# Designing a nanobody against an Erysipelothrix restriction endonuclease

The target, a restriction endonuclease from Erysipelothrix (possibly one domain of it): MSFISSLFKTRTPKHILEVRNQKEFINYFLELLPLLGYDSIQVPESKYAHGVNVVAKKDGMRCAFKIVFNPREVGTEPISELAAALVFHKAKIGIVVTNGAFTEKAEQYSNIKRINLWDVYHLDKLETRLNL

The starting nanobody, numbered sequentially along its chain: QVQLVESGGGLVQSGDSLRLSCTASGRISNFNSMGWYRQAPGKRRELVADISRSGSIIYADSVKGRFTISRDNTKDTVYLQMNSLKPEDTAVYYCNAIGRKPRKHYWGKGTQVTVSS

Co-folded model of the target and the binder:
Amino acid sequence: MSFISSLFKTRTPKHILEVRNQKEFINYFLELLPLLGYDSIQVPESKYAHGVNVVAKKDGMRCAFKIVFNPREVGTEPISELAAALVFHKAKIGIVVTNGAFTEKAEQYSNIKRINLWDVYHLDKLETRLNL
Amino acid sequence: QVQLVESGGGLVQSGDSLRLSCTASGRISNFNSMGWYRQAPGKRRELVADISRSGSIIYADSVKGRFTISRDNTKDTVYLQMNSLKPEDTAVYYCNAIGRKPRKHYWGKGTQVTVSS
Repeated sequence: MSFISSLFKTRTPKHILEVRNQKEFINYFLELLPLLGYDSIQVPESKYAHGVNVVAKKDGMRCAFKIVFNPREVGTEPISELAAALVFHKAKIGIVVTNGAFTEKAEQYSNIKRINLWDVYHLDKLETRLNL
Repeated sequence: QVQLVESGGGLVQSGDSLRLSCTASGRISNFNSMGWYRQAPGKRRELVADISRSGSIIYADSVKGRFTISRDNTKDTVYLQMNSLKPEDTAVYYCNAIGRKPRKHYWGKGTQVTVSS
């Protein structure tokens, strides 16, 4: 079996612990969002994304999501990037999402920047709430 | 080893309020998250509410708008304020925490909440 043939397979994992790369994570998240009550879900073109992976609405509020595949720890950089990008997407709420954890500095920084953080445990609990 | 001690359960009438407390033997600022699960007789344990270290909150749909989770890091305690209680809220309520180092689930022994009509 060639390495190349395994690279062309793209799947949508049902559970966060099954996510193996950034593309699978985005596909997973795009299926999760409607179940959480988000609508108007868009993947910005890279030219206009400003580091934002998904934009959606919930309860009339526009949200911008930055999705970071990293099964270990995520630092402050994605939070800083998302905070700066909110205005370009006219987003009121910013959320950084990871399949790992956030560093203590990232958690402190997110409170200063008013950016929400969804780590692997948060995503797992959302799945539990949805009976997935 | 971390210990979680729940308190505040009891017998109340429909429409009443209760406040549950969960006190940890260590600093709760060191946990990834803390929260509440419940289990009624013959039912599966379900998530009620969770608050992450960064302050992100999850509620079960059945309690949204009636229950409020909060934490006080100075007392190493997480609270569940339960308003407008219904008989359907009758269950054993368990405190749960997820540690950071190690990343391990910790559970309390539970506290009974009984809501009569």

Every structure and every change in binding described here is computed, not measured.

## Round 1

Does N32->R increase binding to the target, decrease it or leave it unchanged?

Predicted binding decreases sharply. Binder N32, in CDR1, hydrogen-bonds to target D119 and rests against target Y121, whereas the arginine variant cannot be placed reliably. Although arginine could in principle pair with D119, its long, charged side chain probably fits poorly here. The starting design remains the template.

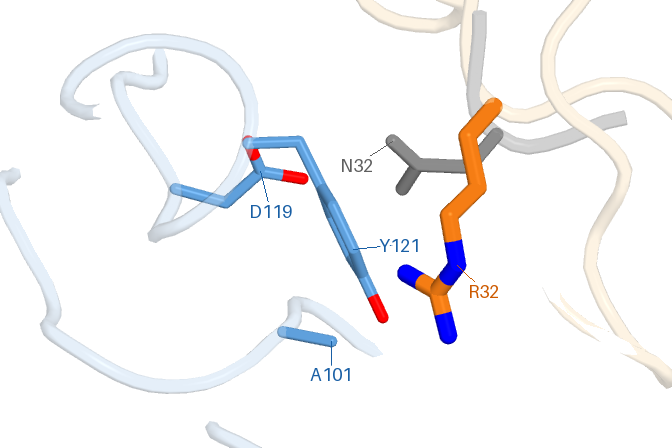
N32->R near target A101, D119 and Y121, with the old side chain gray, the new one orange and target residues blue. The close-ups each come from a single predicted structure, whose polar contacts are dashed; a bond that most other predictions lack is treated as absent in the text.

## Round 2

In which direction does N32->F shift affinity for the target?

Upward; affinity is predicted to rise. Binder F32 gives up the hydrogen bond to target D119 but lies against both A101 and Y121, suggesting that this patch suits an aromatic ring. In CDR3, binder R100 gains a hydrogen bond to the backbone of target F102, while binder R103 leaves target Y121. This variant becomes the template.

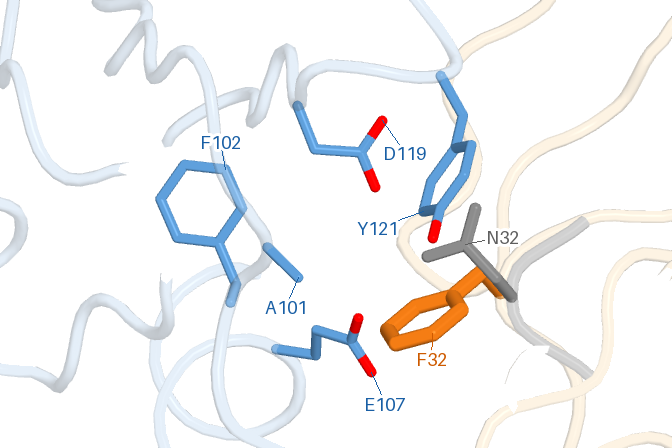
N32->F with target A101, F102, E107, D119 and Y121.

## Round 3

Do F31->L and R103->E together strengthen binding?

Yes, modelled binding strengthens, and both mutations are kept. Binder position 31, in CDR1, makes no lasting target contact before or after. Binder R103 forms a salt bridge with target E73 in the template, whereas E103 has no stable partner.

Elsewhere, binder R53 gains a hydrogen bond to the backbone of target F102, binder S56 meets target H122, and binder N96 hydrogen-bonds to target K125. Binder R100 loses its links to target F102 and E107. This rearrangement may explain the gain, but neither mutation can be credited alone.

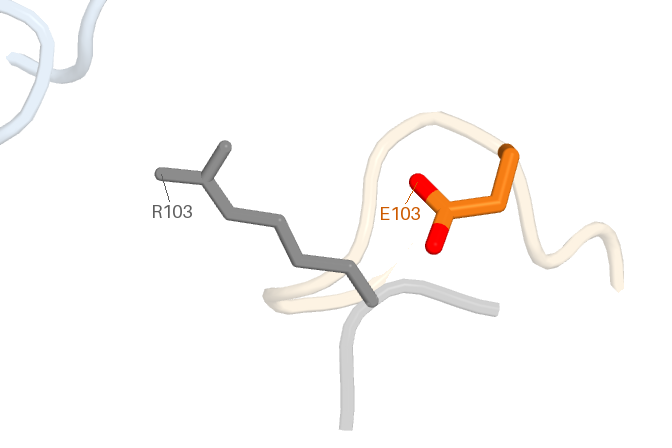
R103->E, with the old binder laid onto the new pose and no target residue near enough to draw.

## Round 4

Is N96->H predicted to strengthen or weaken binding?

It is predicted to weaken it greatly, so the template stands. Binder N96, in CDR3, hydrogen-bonds to target K125, and with histidine no convincing complex emerges. The bulkier ring may be unable to accept that bond without crowding its neighbours.

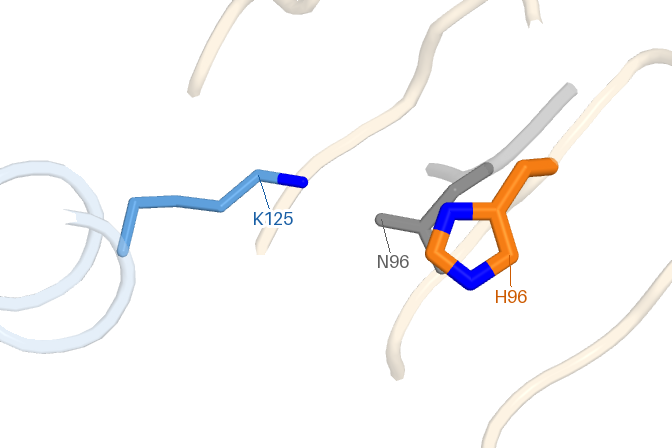
N96->H beside target K125.

## Round 5

How would you characterise the impact of R53->H on the bound state?

The modelled bound state is strongly destabilised. Binder R53, in CDR2, lies along target E107, forms a salt bridge with it and hydrogen-bonds to the backbone of target F102. H53 holds no steady contact, and the binder sits differently. Histidine, shorter and mostly neutral, probably cannot span these partners. The template keeps R53.

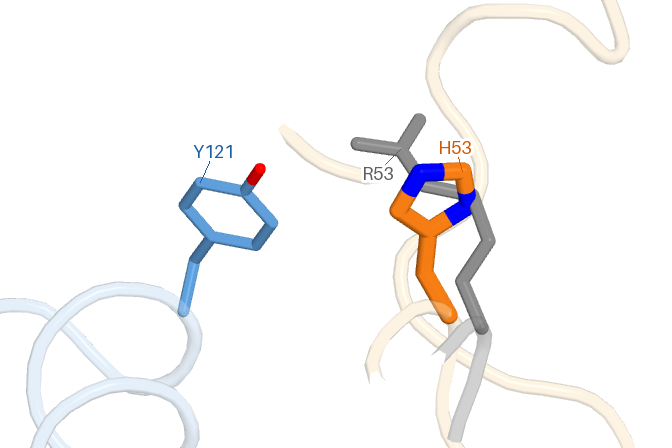
R53->H with target Y121, the old binder laid onto the new pose.

## Round 6

True or false: would S56->E cost the binder some of its binding?

True; much of the predicted binding is lost, and the mutation is dropped. Binder S56, in CDR2, hydrogen-bonds to the backbone of target L117 and touches target H122. The glutamate variant has no dependable placement, perhaps because a site so close to the target backbone leaves little room for a larger side chain.

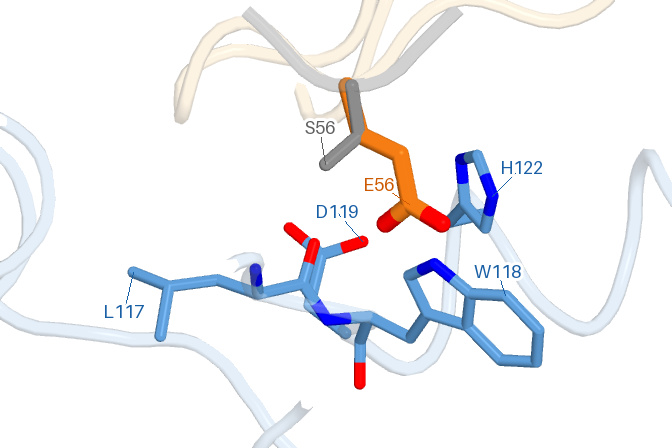
S56->E laid onto the earlier pose, with target L117, W118, D119 and H122.

## Round 7

Is binding increased, decreased or unchanged by Y59->D?

Computed binding is greatly decreased, leaving the template as it is. Binder Y59, in CDR2, hydrogen-bonds to target R129 through its backbone, and the aspartate variant yields no trustworthy complex. That contact does not explain the loss, since aspartate has the same backbone. The ring may help support the binder's own structure.

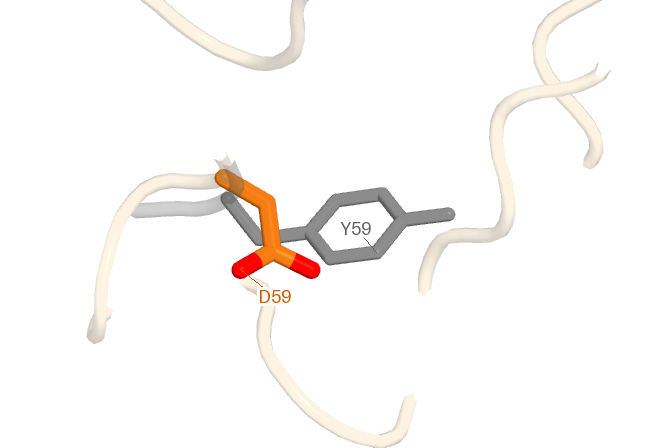
Y59->D, with no target residue close enough to show.

## Round 8

Which way do F32->I and R53->K together shift affinity?

Downward; expected affinity drops steeply, and neither is kept. In the template, binder F32 covers target A101 and Y121, while binder R53 links target F102 and E107. The variant's binding position is uncertain. Isoleucine retains hydrophobicity without a flat ring, and lysine retains charge without arginine's branched hydrogen-bonding tip. Either difference, or both, could be responsible.

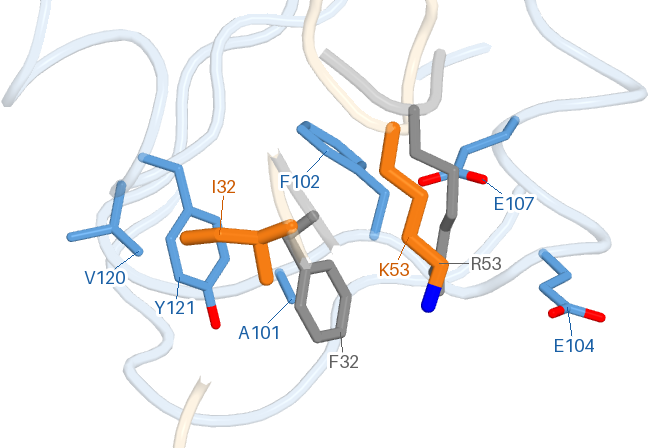
F32->I and R53->K laid onto the earlier pose, with target A101, F102, E104, E107, V120 and Y121.

## Round 9

Does Y59->F strengthen binding to the target?

Yes, predicted binding strengthens, and F59 joins the template. This binder residue keeps its backbone hydrogen bond to target R129, so the contacts do not account for the gain. Taken with the aspartate result, it suggests that the ring is useful and the hydroxyl dispensable.

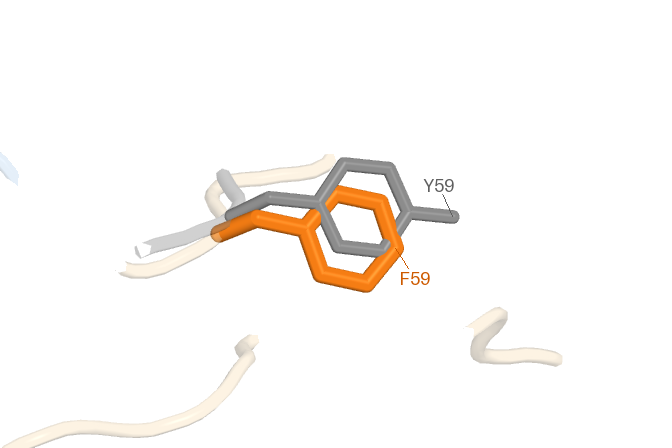
Y59->F, with no target residue within drawing range.

## Round 10

Is the variant with N30->I and I58->V predicted to bind more strongly or more weakly?

It is predicted to bind far more weakly and is set aside. Binder N30, in CDR1, has no persistent target contact, while binder I58, in CDR2, nestles among target H122, K125, L126 and R129. The variant cannot be positioned with confidence. The smaller valine may loosen that packing, although an effect of N30->I cannot be excluded.

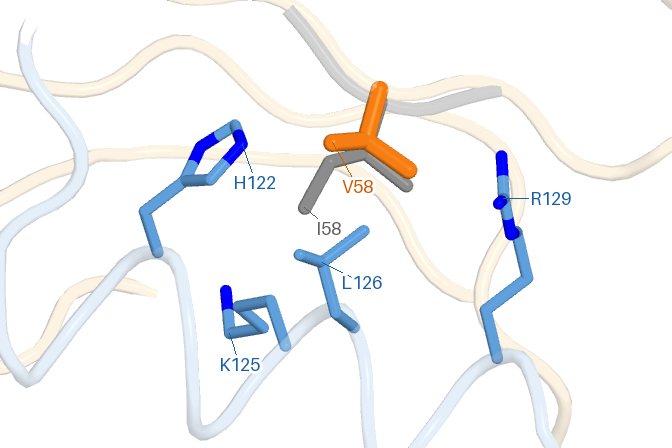
I58->V laid onto the earlier pose, with target H122, K125, L126 and R129.

## Round 11

What impact do R100->S and P102->N together have on the bound state?

The computed bound state is severely destabilised, so the template is unchanged. In CDR3, the backbone of binder R100 hydrogen-bonds to target Y121, and binder P102 sits against target L17, V120 and Y121. No reliable arrangement is found for the variant. Replacing rigid, nonpolar proline with asparagine could loosen the loop and mismatch this hydrophobic patch, but losing arginine may matter too.

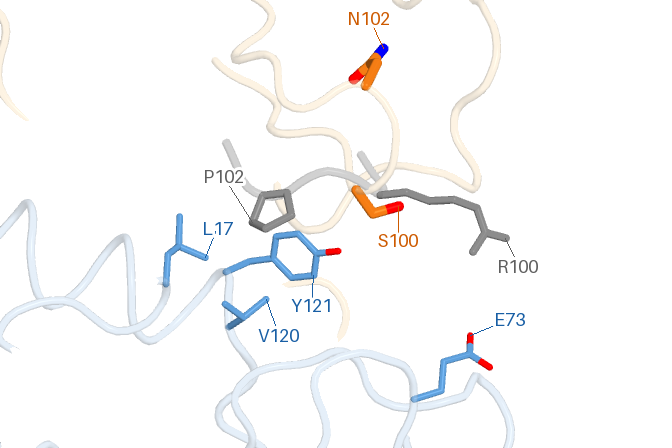
R100->S and P102->N laid onto the earlier pose, with target L17, E73, V120 and Y121.

## Round 12

True or false: would S56->L with G99->N cost the binder some binding?

True; the predicted loss is large, and both are discarded. Binder S56 contacts target L117 and H122, and the backbone of binder G99, in CDR3, hydrogen-bonds to target Y121. The variant lacks a credible binding mode. Leucine removes serine's hydroxyl and adds bulk, while asparagine may restrict a loop shape that glycine allows. Their effects cannot be separated.

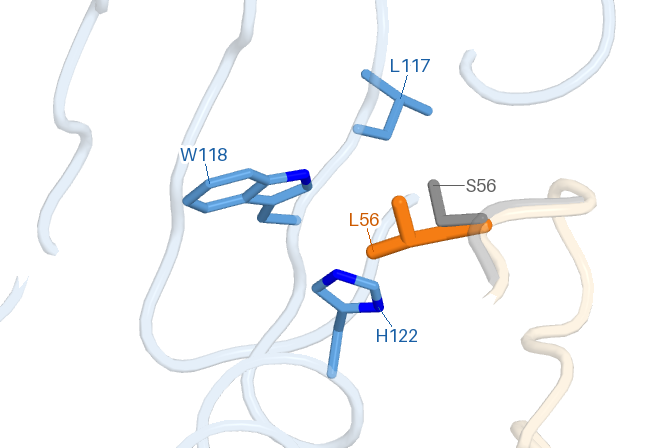
S56->L laid onto the earlier pose, with target L117, W118 and H122.

## Round 13

Would you classify binding after R100->F as increased, decreased or unchanged?

Modelled binding is much decreased, and R100 stays. This binder residue hydrogen-bonds to target Y121 through its backbone, while the phenylalanine variant has no well-defined placement. A backbone contact alone does not explain this. Arginine's charge or flexibility may help the loop sit against the target.

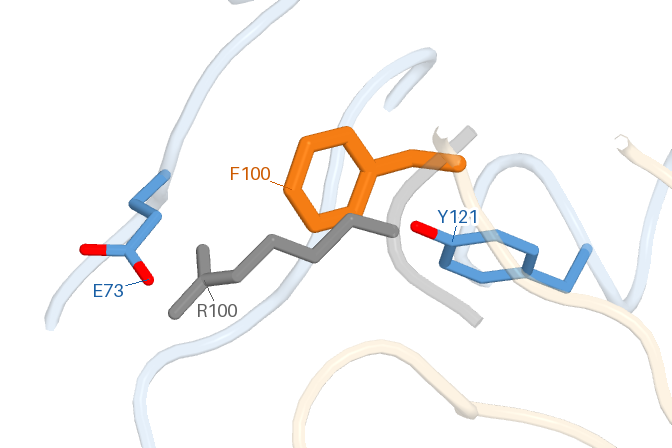
R100->F laid onto the earlier pose, with target E73 and Y121.

## Round 14

In which direction does R53->Y move affinity?

Downward; affinity is expected to fall a long way, so the template holds. Binder R53 engages target E107 and the backbone of target F102, whereas the tyrosine variant gives no reliable complex. As with histidine, the ring probably cannot replace arginine's combination of reach, positive charge and hydrogen-bond donors.

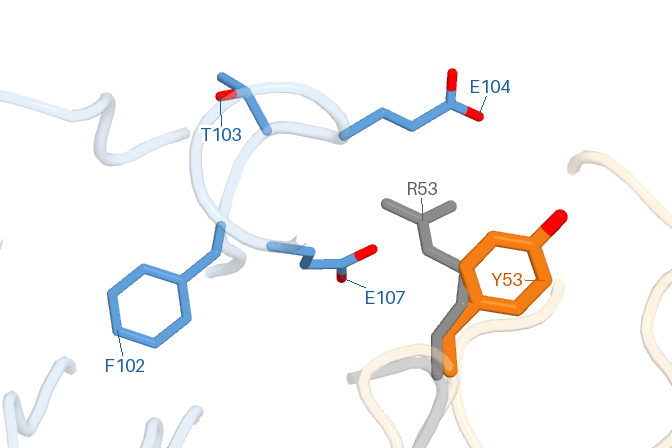
R53->Y laid onto the earlier pose, with target F102, T103, E104 and E107.

## Round 15

Does I98->T strengthen the binder's hold on the target?

Yes, predicted binding strengthens, and T98 enters the template. Binder position 98, in CDR3, rests on target Y121 with either side chain. Threonine keeps a branched shape while being smaller and more polar, which may suit this spot, but the unchanged contact leaves the reason open.

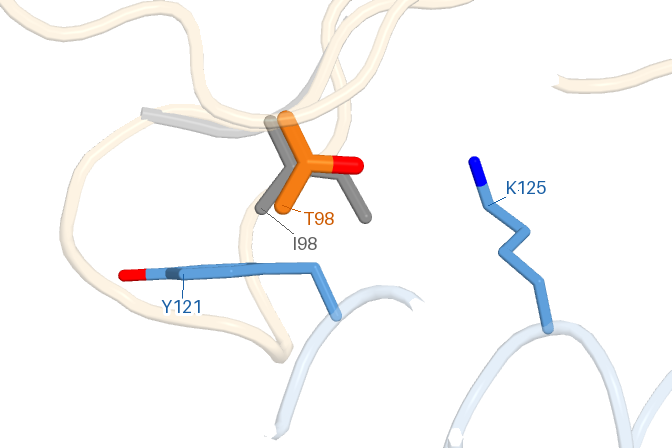
I98->T with target Y121 and K125.

## What this target wants from a binder

The best design carries F31->L, N32->F, Y59->F, I98->T and R103->E. It is predicted to bind far better than the starting nanobody, with a confidently modelled interface.

Its sequence: QVQLVESGGGLVQSGDSLRLSCTASGRISNLFSMGWYRQAPGKRRELVADISRSGSIIFADSVKGRFTISRDNTKDTVYLQMNSLKPEDTAVYYCNATGRKPEKHYWGKGTQVTVSS

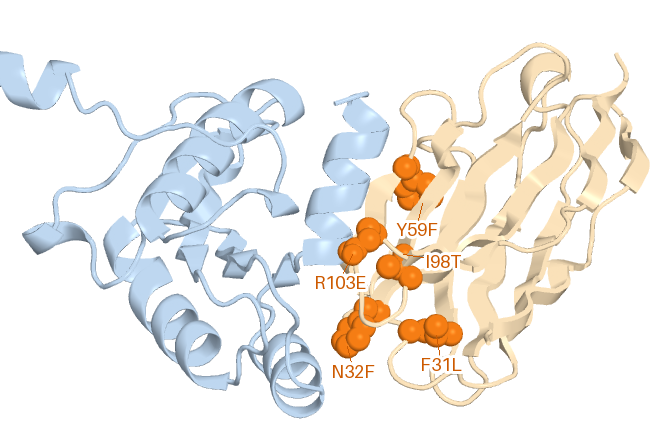
The whole final complex, with the target pale blue, the binder pale orange and side chains that differ from the start as orange spheres.

The predictions favor a binder that surrounds target Y121 and K125, both in a helix. Around Y121, they favor an aromatic ring at binder position 32 and threonine over isoleucine at 98. CDR3 also supplies the backbone hydrogen bond of R100 and the nonpolar ring of P102. Target K125 is met by a salt bridge from binder D50, hydrogen bonds from S33 and N96, and packing from framework Y37 and L47.

In CDR2, the predictions favor arginine at 53 to reach target E107 and the F102 backbone, a small hydrogen-bonding serine at 56, and phenylalanine at 59. Binder I58 provides hydrophobic packing along the target helix.

They argue against arginine at binder position 32, histidine or tyrosine at 53, glutamate at 56, aspartate at 59, histidine at 96 and phenylalanine at 100. Keeping binder I58, G99 and P102 looks prudent, although each is changed only alongside another mutation.